Engineer: The target is a DUF427 domain-containing protein from Arthrobacter, possibly a single domain of it: MPKAVWNNQVIAESATTVLVEGNHYFPKDSVKEEFFRPSPTQTTCPWKGQAHYVTLEADGKQSVDAGWFYPQPKDAAQNIKDHYAFWRDVVVTD

The starting antibody Fv, numbered sequentially along each chain, is: VH: EVQLVESGGVVVQPGGSLRLSCAASGFTISDAYISWVRQAPGKGLEWVSLIYAVVDFIYYADSVKGRFTISRDNSKNSLYLQMSSLRAEDTALYYCASLPPEFNLPPSYGFHVWGKGTTVTVSS VL: DIQMTQSPSSLSASVGDRVTITCQASQVIYINLNWYQQKPGKAPKLLIYDKSNLHTGVPSRFSGSGSGTDFTFTISSLQPEDIATYYCQQTYGSEWTFGPGTKVDIK

Here is the predicted structure of the unmutated complex.
């Protein structure tokens, strides 16, 4: 079962992640949003649309822009709407 | 080793047609972003086209739209650029460039791998 | 179509100098901006992606900053091997357009 671990905490776990470009996209209801802080960072994928980022924060520690999601994905990426993917110091395992 | 090798560049007359090839090794071309980028003699880089075959994503620069077509042959791990209605301004060194999947984490859209290019000359 | 401009078109500097090149997009591209180096007779080489991330093996004297429409590329201490033309590229729009290039030479 895919899970994401950060700061010795499981921050997401789901059997129903979507694998896109080698990244597990976790359903919103499977992530622990209490760790999320807003970020102004955005990037654009030509076929997925506008990625928005979240910073992880807990216990005085931060991982800036360690998660991303597509709130308004383009047609080819509707399957990852309201899903989160992680990188940097987040460990994602199958 | 990850490589891209272009071929097929020749001298061709205006209005003519030509097919360029880009052969990939060390990664699967259908899993990657692949682009054609050209450079006219003494000029800068010009993006020509992009393909990401996983979702049938294909885009062309306005300057070539309707005249150039990308296709691929997965059995040869190769991308093609079919050029038609060639004009003098299409004279350039044509590069194949790629973002292989191993470099797309987090999503980033830089071209990590480039070939050496193949020269197309459109001259009467 | 997103147009990219670069400034200056060329420059000459001494070894050890700080070199700054700017790139401007005709509309907001957030951080979807790359920098490439091209030496004479060679294919381009990716230096920096998504505004400020160094590509693997790129020396730390290269850096990038900016956002939105205005971006800066810096060589903190110019070396002889840095003689090249430098290009920015946006990947925000449907066309992944390059800037016109900045030629860097040593005095």
């Amino acid at each position: 079962m895919p899970k994401a671990v950060w700061n010795n905490q499981v921050i997401a776990e789901s059997a129903t992640t979507v694998l896109v470009e080698g990244n597990h996209y976790f359903p919103k209801d499977s992530v622990k949003e209490e760790f999320f802080r807003p970020s102004p960072t955005q990037t654009t994928c030509p076929w997925k649309g506008q990625a928005h980022y979240v910073t992880l924060e807990a216990d005085g520690k931060q991982s800036v822009d360690a998660g991303w999601f597509y709130p308004q994905p383009k047609d080819a990426a509707q399957n990852i709407k309201d899903h989160y993917a992680f990188w940097r110091d987040v460990v994602v395992t199958d | 080793e990850v490589q891209l090798v272009e071929s097929g560049g020749v001298v061709v007359q205006p209005g003519g047609s030509l097919r360029l090839s880009c052969a990939a090794s060390g990664f699967t071309i259908s899993d990657a972003y692949i682009s054609w980028v050209r450079q006219a003699p003494g000029k800068g880089l010009e993006w020509v086209s992009l393909i990401y075959a996983v979702v049938d994503f294909i885009y062309y620069a306005d300057s070539v739209k309707g005249r150039f077509t990308i296709s691929r042959d997965n059995s040869k791990n190769s991308l093609y650029l079919q050029m038609s209605s060639l004009r003098a301004e299409d004279t350039a060194l044509y590069y194949c460039a790629s973002l292989p999947p191993e470099f797309n984490l987090p999503p980033s859209y830089g071209f990590h791998v480039w070939g050496k290019g193949t020269t197309v000359t459109v001259s009467s | 179509d997103i147009q990219m401009t670069q400034s200056p078109s060329s420059l000459s500097a001494s070894v050890g100098d700080r070199v700054t090149i700017t790139c401007q997009a005709s509309q907001v591209i957030y951080i979807n901006l790359n920098w490439y180096q091209q030496k004479p007779g060679k294919a381009p080489k990716l230096l920096i992606y998504d505004k400020s991330n160094l590509h693997t093996g790129v020396p730390s004297r290269f850096s990038g900053s900016g956002s939105g429409t205005d971006f800066t590329f810096t060589i903190s201490s110019l070396q002889p091997e840095d003689i090249a033309t430098y290009y920015c590229q946006q990947t925000y729009g449907s066309e992944w357009t390059f800037g016109p290039g900045t030629k860097v030479d040593i005095k």

Which site are we discussing?

Analyst: Target residues P40 to K48 and their surroundings, including E21 to N23, Q50, Y53, W68, Y70 and W87. All structures and binding outcomes here are computed, not measured. The starting antibody has no reliable pose, so its contacts are unknown.

Engineer: Tighter or looser binding after heavy N104G with heavy Y109T, both in CDR-H3?

Analyst: Looser, by prediction. The placement stays uncertain, so contacts cannot explain why.

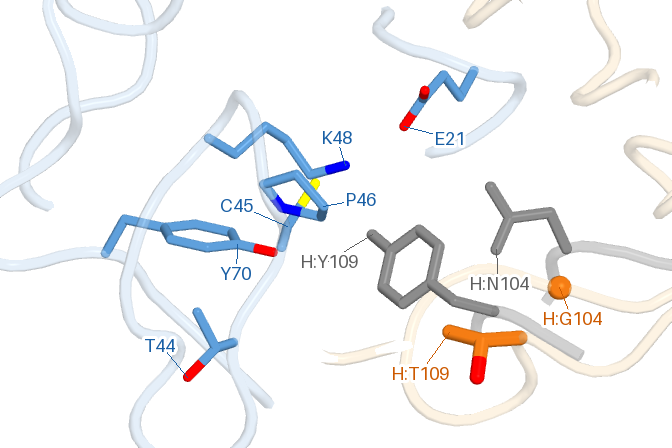
Heavy N104G and Y109T near target E21, C45 and P46, with old side chains gray, new ones orange and target residues blue. Throughout, dashed lines are the polar contacts of just the one model drawn; the description keeps to bonds found in a majority of the models.

Engineer: What is the expected affinity change for heavy Y33E in CDR-H1?

Analyst: A predicted decrease. Trading the ring for a negative charge still yields no trustworthy pose.

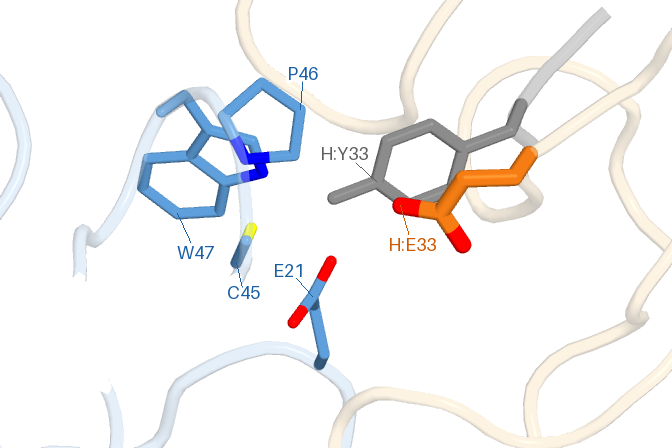
Heavy Y33E with target E21, P46 and W47.

Engineer: What's the binding outcome of heavy Y52R in CDR-H2 plus heavy P106W in CDR-H3?

Analyst: A modelled reduction. The complex remains unsettled, and the two effects cannot be separated.

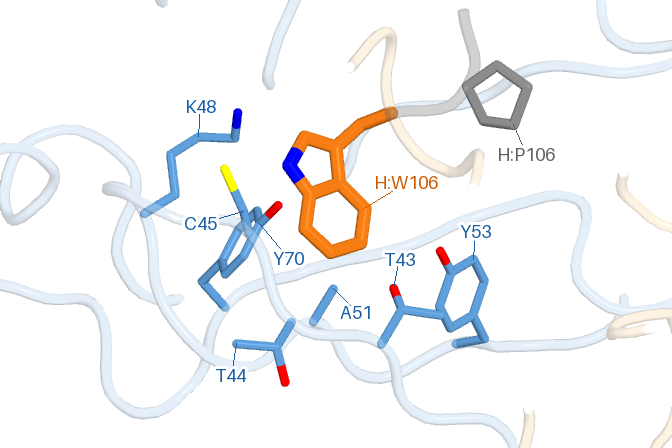
Heavy P106W with target K48, Y53 and Y70.

Engineer: Can I order heavy Y109W with light I31P in CDR-L1 without worrying about losing binding?

Analyst: No, binding is expected to drop. A larger ring and a stiffer light-chain backbone might each matter, but there is no dependable interface to inspect.

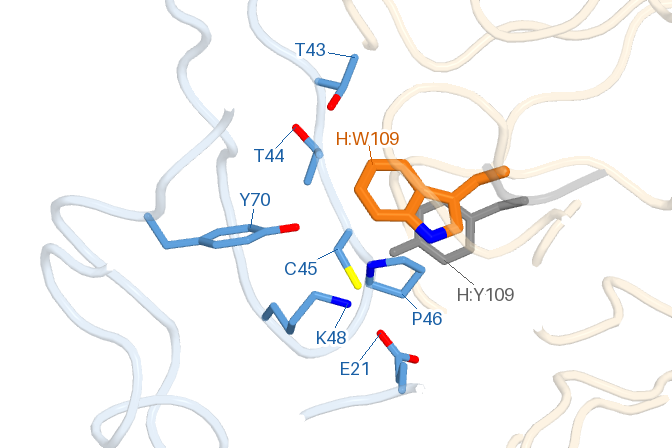
Heavy Y109W with target C45, P46 and K48.

Engineer: Tighter or looser with heavy Y33I and Y52H?

Analyst: Looser, in the prediction. Replacing both tyrosines leaves the docking unresolved.

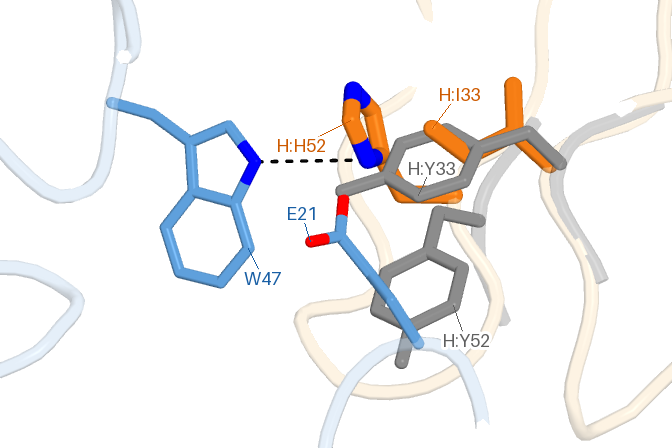
Heavy Y33I and Y52H with target E21 and W47, the old binder overlaid on the new pose.

Engineer: What affinity change is expected from light N32R in CDR-L1?

Analyst: A computed decrease, again without a credible pose to explain it. The starting antibody remains the parent sequence.

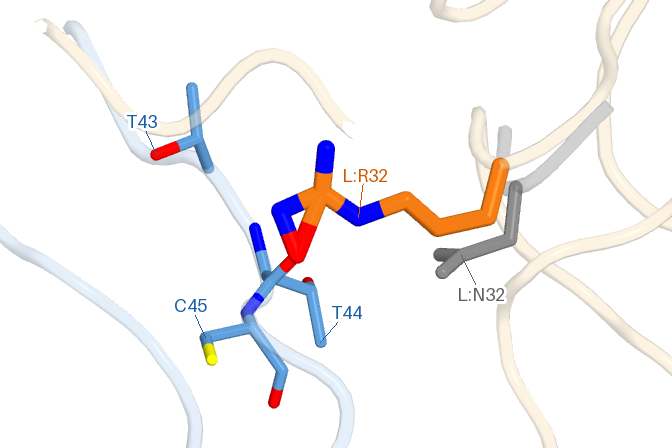
Light N32R with target T43, T44 and C45, the old binder overlaid on the new pose.

Engineer: What's the outcome of heavy F103K with L105Q, replacing two hydrophobic CDR-H3 residues?

Analyst: A large predicted improvement, and a well-defined pose. Heavy K103 lies against target G22. Heavy Q105 rests on target W87 and makes a backbone hydrogen bond to target N23. Polar side chains may suit this partly polar edge better, though neither mutation can take the credit alone. This becomes the parent sequence.

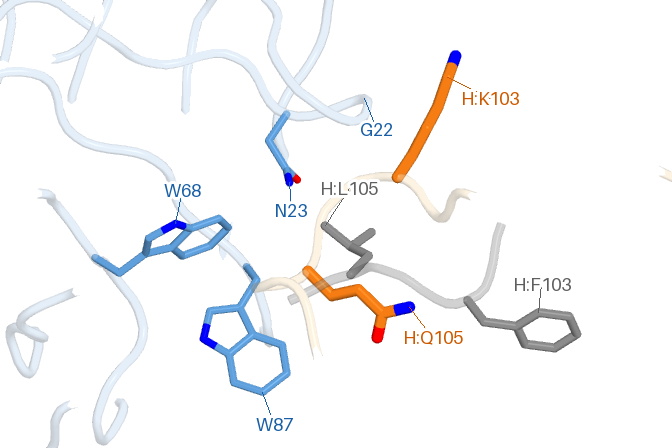
Heavy F103K and L105Q with target G22, N23 and W87.

Engineer: Light N32 now touches target T44 and hydrogen-bonds to its backbone. Can I order light N32D without risking binding?

Analyst: Yes, binding is predicted to improve greatly. Light D32 keeps those contacts, adds another hydrogen bond to T44 and reaches target T43. Aspartate is about the same size but a stronger hydrogen-bond acceptor, which probably suits the threonine's hydroxyl and backbone NH. Elsewhere, heavy Y52 gains a hydrogen bond to target E21, heavy L50 meets target P46, and light Y30 meets target Q42. The mutation carries forward.

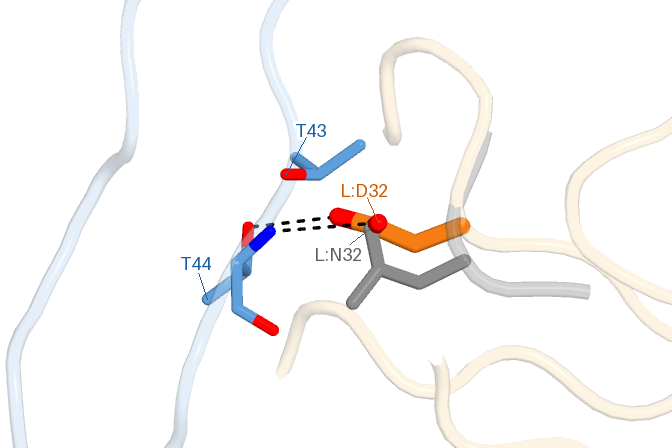
Light N32D with target T43 and T44.

Engineer: Heavy Q105 contacts target N23 and W87, and light Y92 in CDR-L3 leans on target T44. Tighter or looser after heavy Q105H with light Y92L?

Analyst: Looser, as modelled. The histidine keeps both contacts and heavy P107 picks up target C45, but the leucine only grazes T44. Lost ring packing is a plausible cause, although the histidine may contribute. The parent sequence stays.

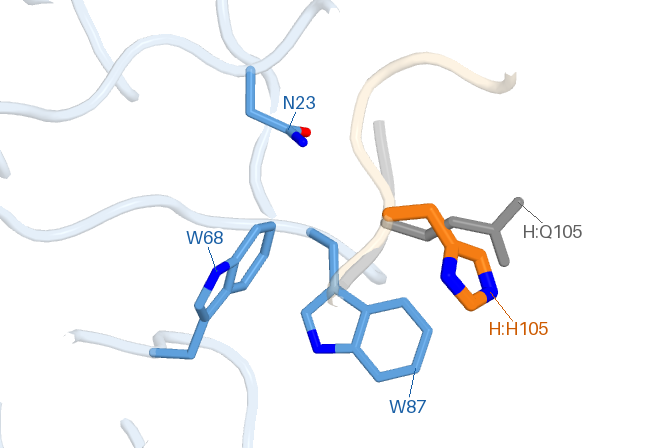
Heavy Q105H with target N23, W68 and W87.

Engineer: Heavy Y52 hydrogen-bonds to target E21 and sits against E21 and W47. Heavy Y109 covers target C45 and P46. What change is expected from heavy Y52W with Y109L?

Analyst: A large predicted decrease, and the pose is no longer reliable. Tryptophan lacks the hydroxyl that probably bonds to E21, and leucine lacks a flat face. Either could be responsible, and neither is kept.

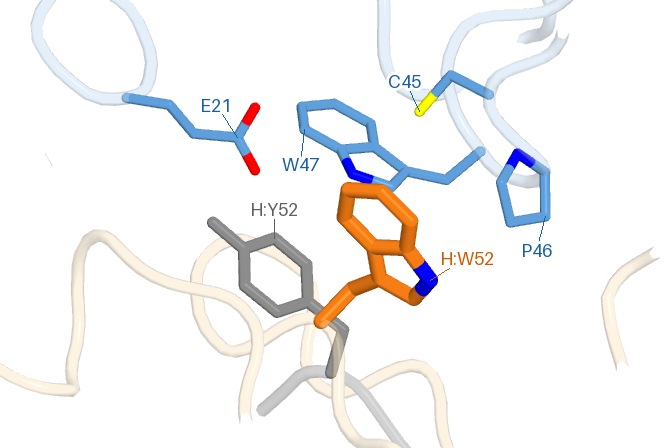
Heavy Y52W with target E21, P46 and W47.

Engineer: Heavy L99 and P101 in CDR-H3 make no consistent target contact. What's the outcome of L99S with P101V?

Analyst: A computed improvement. Heavy V101 now packs against target E21, while heavy S99 still has no steady partner. The added contact may help, as may a change in loop shape on removing proline. Both join the parent sequence.

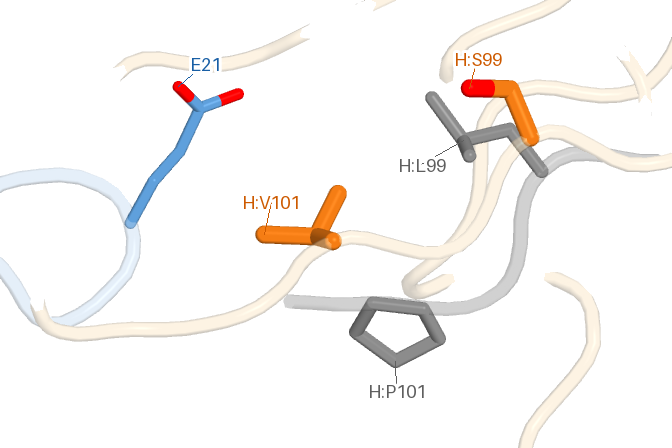
Heavy L99S and P101V with target E21.

Engineer: Heavy Y109 still lies over target C45 and P46. Can I safely order heavy Y109R?

Analyst: No, predicted binding drops sharply. The arginine merely brushes target T44, C45 and P46, and heavy Y33 loses its hydrogen bond to target E21. New contacts from heavy Y33 to target P46, light I31 to target T41 and light N53 to target R88 do not compensate. A flexible, charged side chain seems a poor cover for this nonpolar patch, so the tyrosine stays.

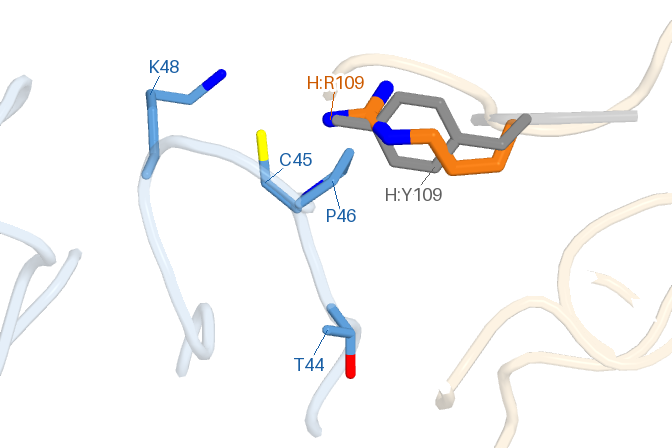
Heavy Y109R with target T44, C45, P46 and K48.

Engineer: Tighter or looser with heavy Y109F at that same patch, plus light N53T, at a CDR-L2 position with no regular target contact in the parent sequence?

Analyst: Tighter, by prediction. Heavy F109 preserves the packing on target C45 and P46, light T53 makes no lasting contact, and light I31 gains target T41. The ring appears to matter more than its hydroxyl, but the gain cannot be assigned to either mutation. Both carry forward.

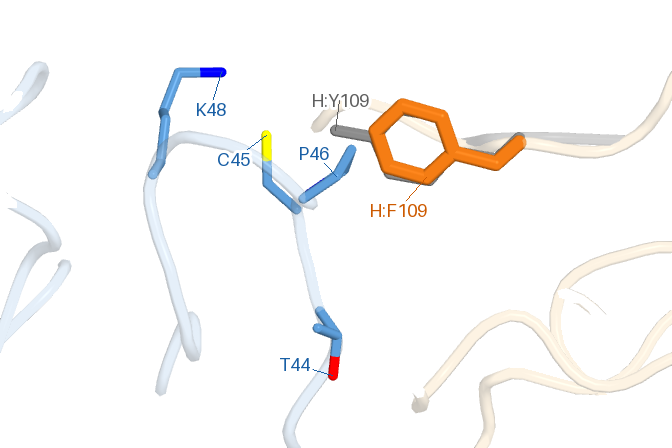
Heavy Y109F with target T44, C45, P46 and K48.

Engineer: With heavy F109 on that patch and light Y30 in CDR-L1 against target Q42, what change is expected from heavy F109V and light Y30H?

Analyst: A large modelled decrease. The histidine still meets Q42, but the valine reaches only target P46 and loses C45. Heavy L50 also leaves P46, while heavy Y33 moves onto it. Valine is probably too short, though the histidine could share the blame. The parent sequence is unchanged.

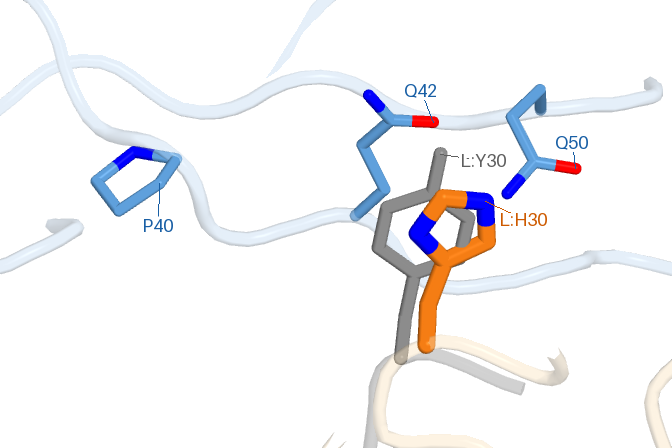
Light Y30H with target P40, Q42 and Q50.

Engineer: Heavy V55 in CDR-H2 touches target W47, and light Y92 now rests on target Q50. What's the outcome of heavy V55F with light Y92W?

Analyst: No meaningful shift is predicted. Heavy F55 stays on W47, and light W92 spreads across target Q42, T43, T44 and Q50. Heavy Y59 gains target P46, while heavy F57 trades P46 for target A76. However, light D32 loses packing and a hydrogen bond at T44, so gains and losses may cancel. Neither mutation is kept.

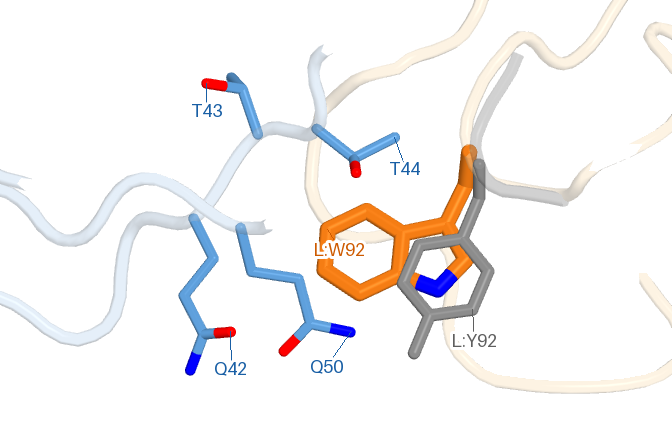
Light Y92W with target Q42, T43, T44 and Q50.

Engineer: Which design is best overall?

Analyst: The one with heavy L99S, P101V, F103K, L105Q and Y109F, plus light N32D and N53T. It has a confident modelled interface and far better predicted binding than the start: VH: EVQLVESGGVVVQPGGSLRLSCAASGFTISDAYISWVRQAPGKGLEWVSLIYAVVDFIYYADSVKGRFTISRDNSKNSLYLQMSSLRAEDTALYYCASSPVEKNQPPSFGFHVWGKGTTVTVSS VL: DIQMTQSPSSLSASVGDRVTITCQASQVIYIDLNWYQQKPGKAPKLLIYDKSTLHTGVPSRFSGSGSGTDFTFTISSLQPEDIATYYCQQTYGSEWTFGPGTKVDIK

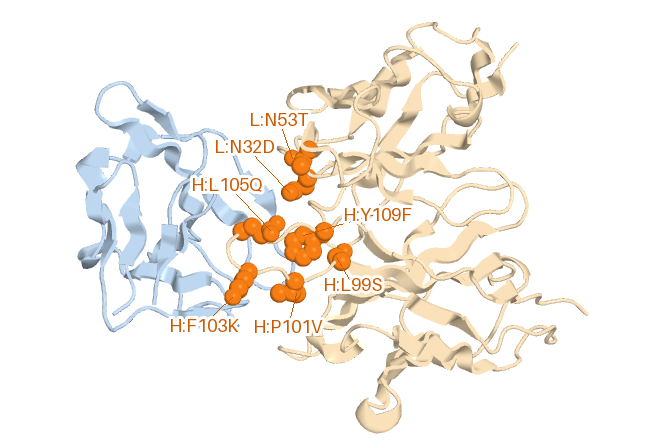
The whole final complex, with the target pale blue, the binder pale orange and side chains that differ from the start as orange spheres.

Engineer: What does this target want from a binder?

Analyst: The predictions favor nonpolar packing around target C45, P46 and W47, flanked by hydrogen bonds. Heavy F109 covers C45 and P46, heavy L50, F57 and light W96 also surround P46, and heavy Y33, Y52, V55 and F57 meet W47. Heavy Y33 and Y52 also hydrogen-bond to target E21, with heavy V101 alongside, so tyrosine appears well suited to both positions.

On one flank, the predictions favor a short acceptor, aspartate, at light 32 facing target T44, with light Y30, I31 and Y92 packing nearby. On the other, they favor the polar pair heavy K103 and Q105. Heavy N104 and Q105 make backbone hydrogen bonds to target N23, and heavy P106 nestles against target Y53, W68 and W87.

At heavy 109, they favor phenylalanine or tyrosine. Arginine alone sharply weakens predicted binding, while threonine, valine, leucine and tryptophan each fare worse in paired mutations. Avoid giving up that six-membered ring or the tyrosines facing target E21, and be wary of added bulk that disturbs light D32 at target T44.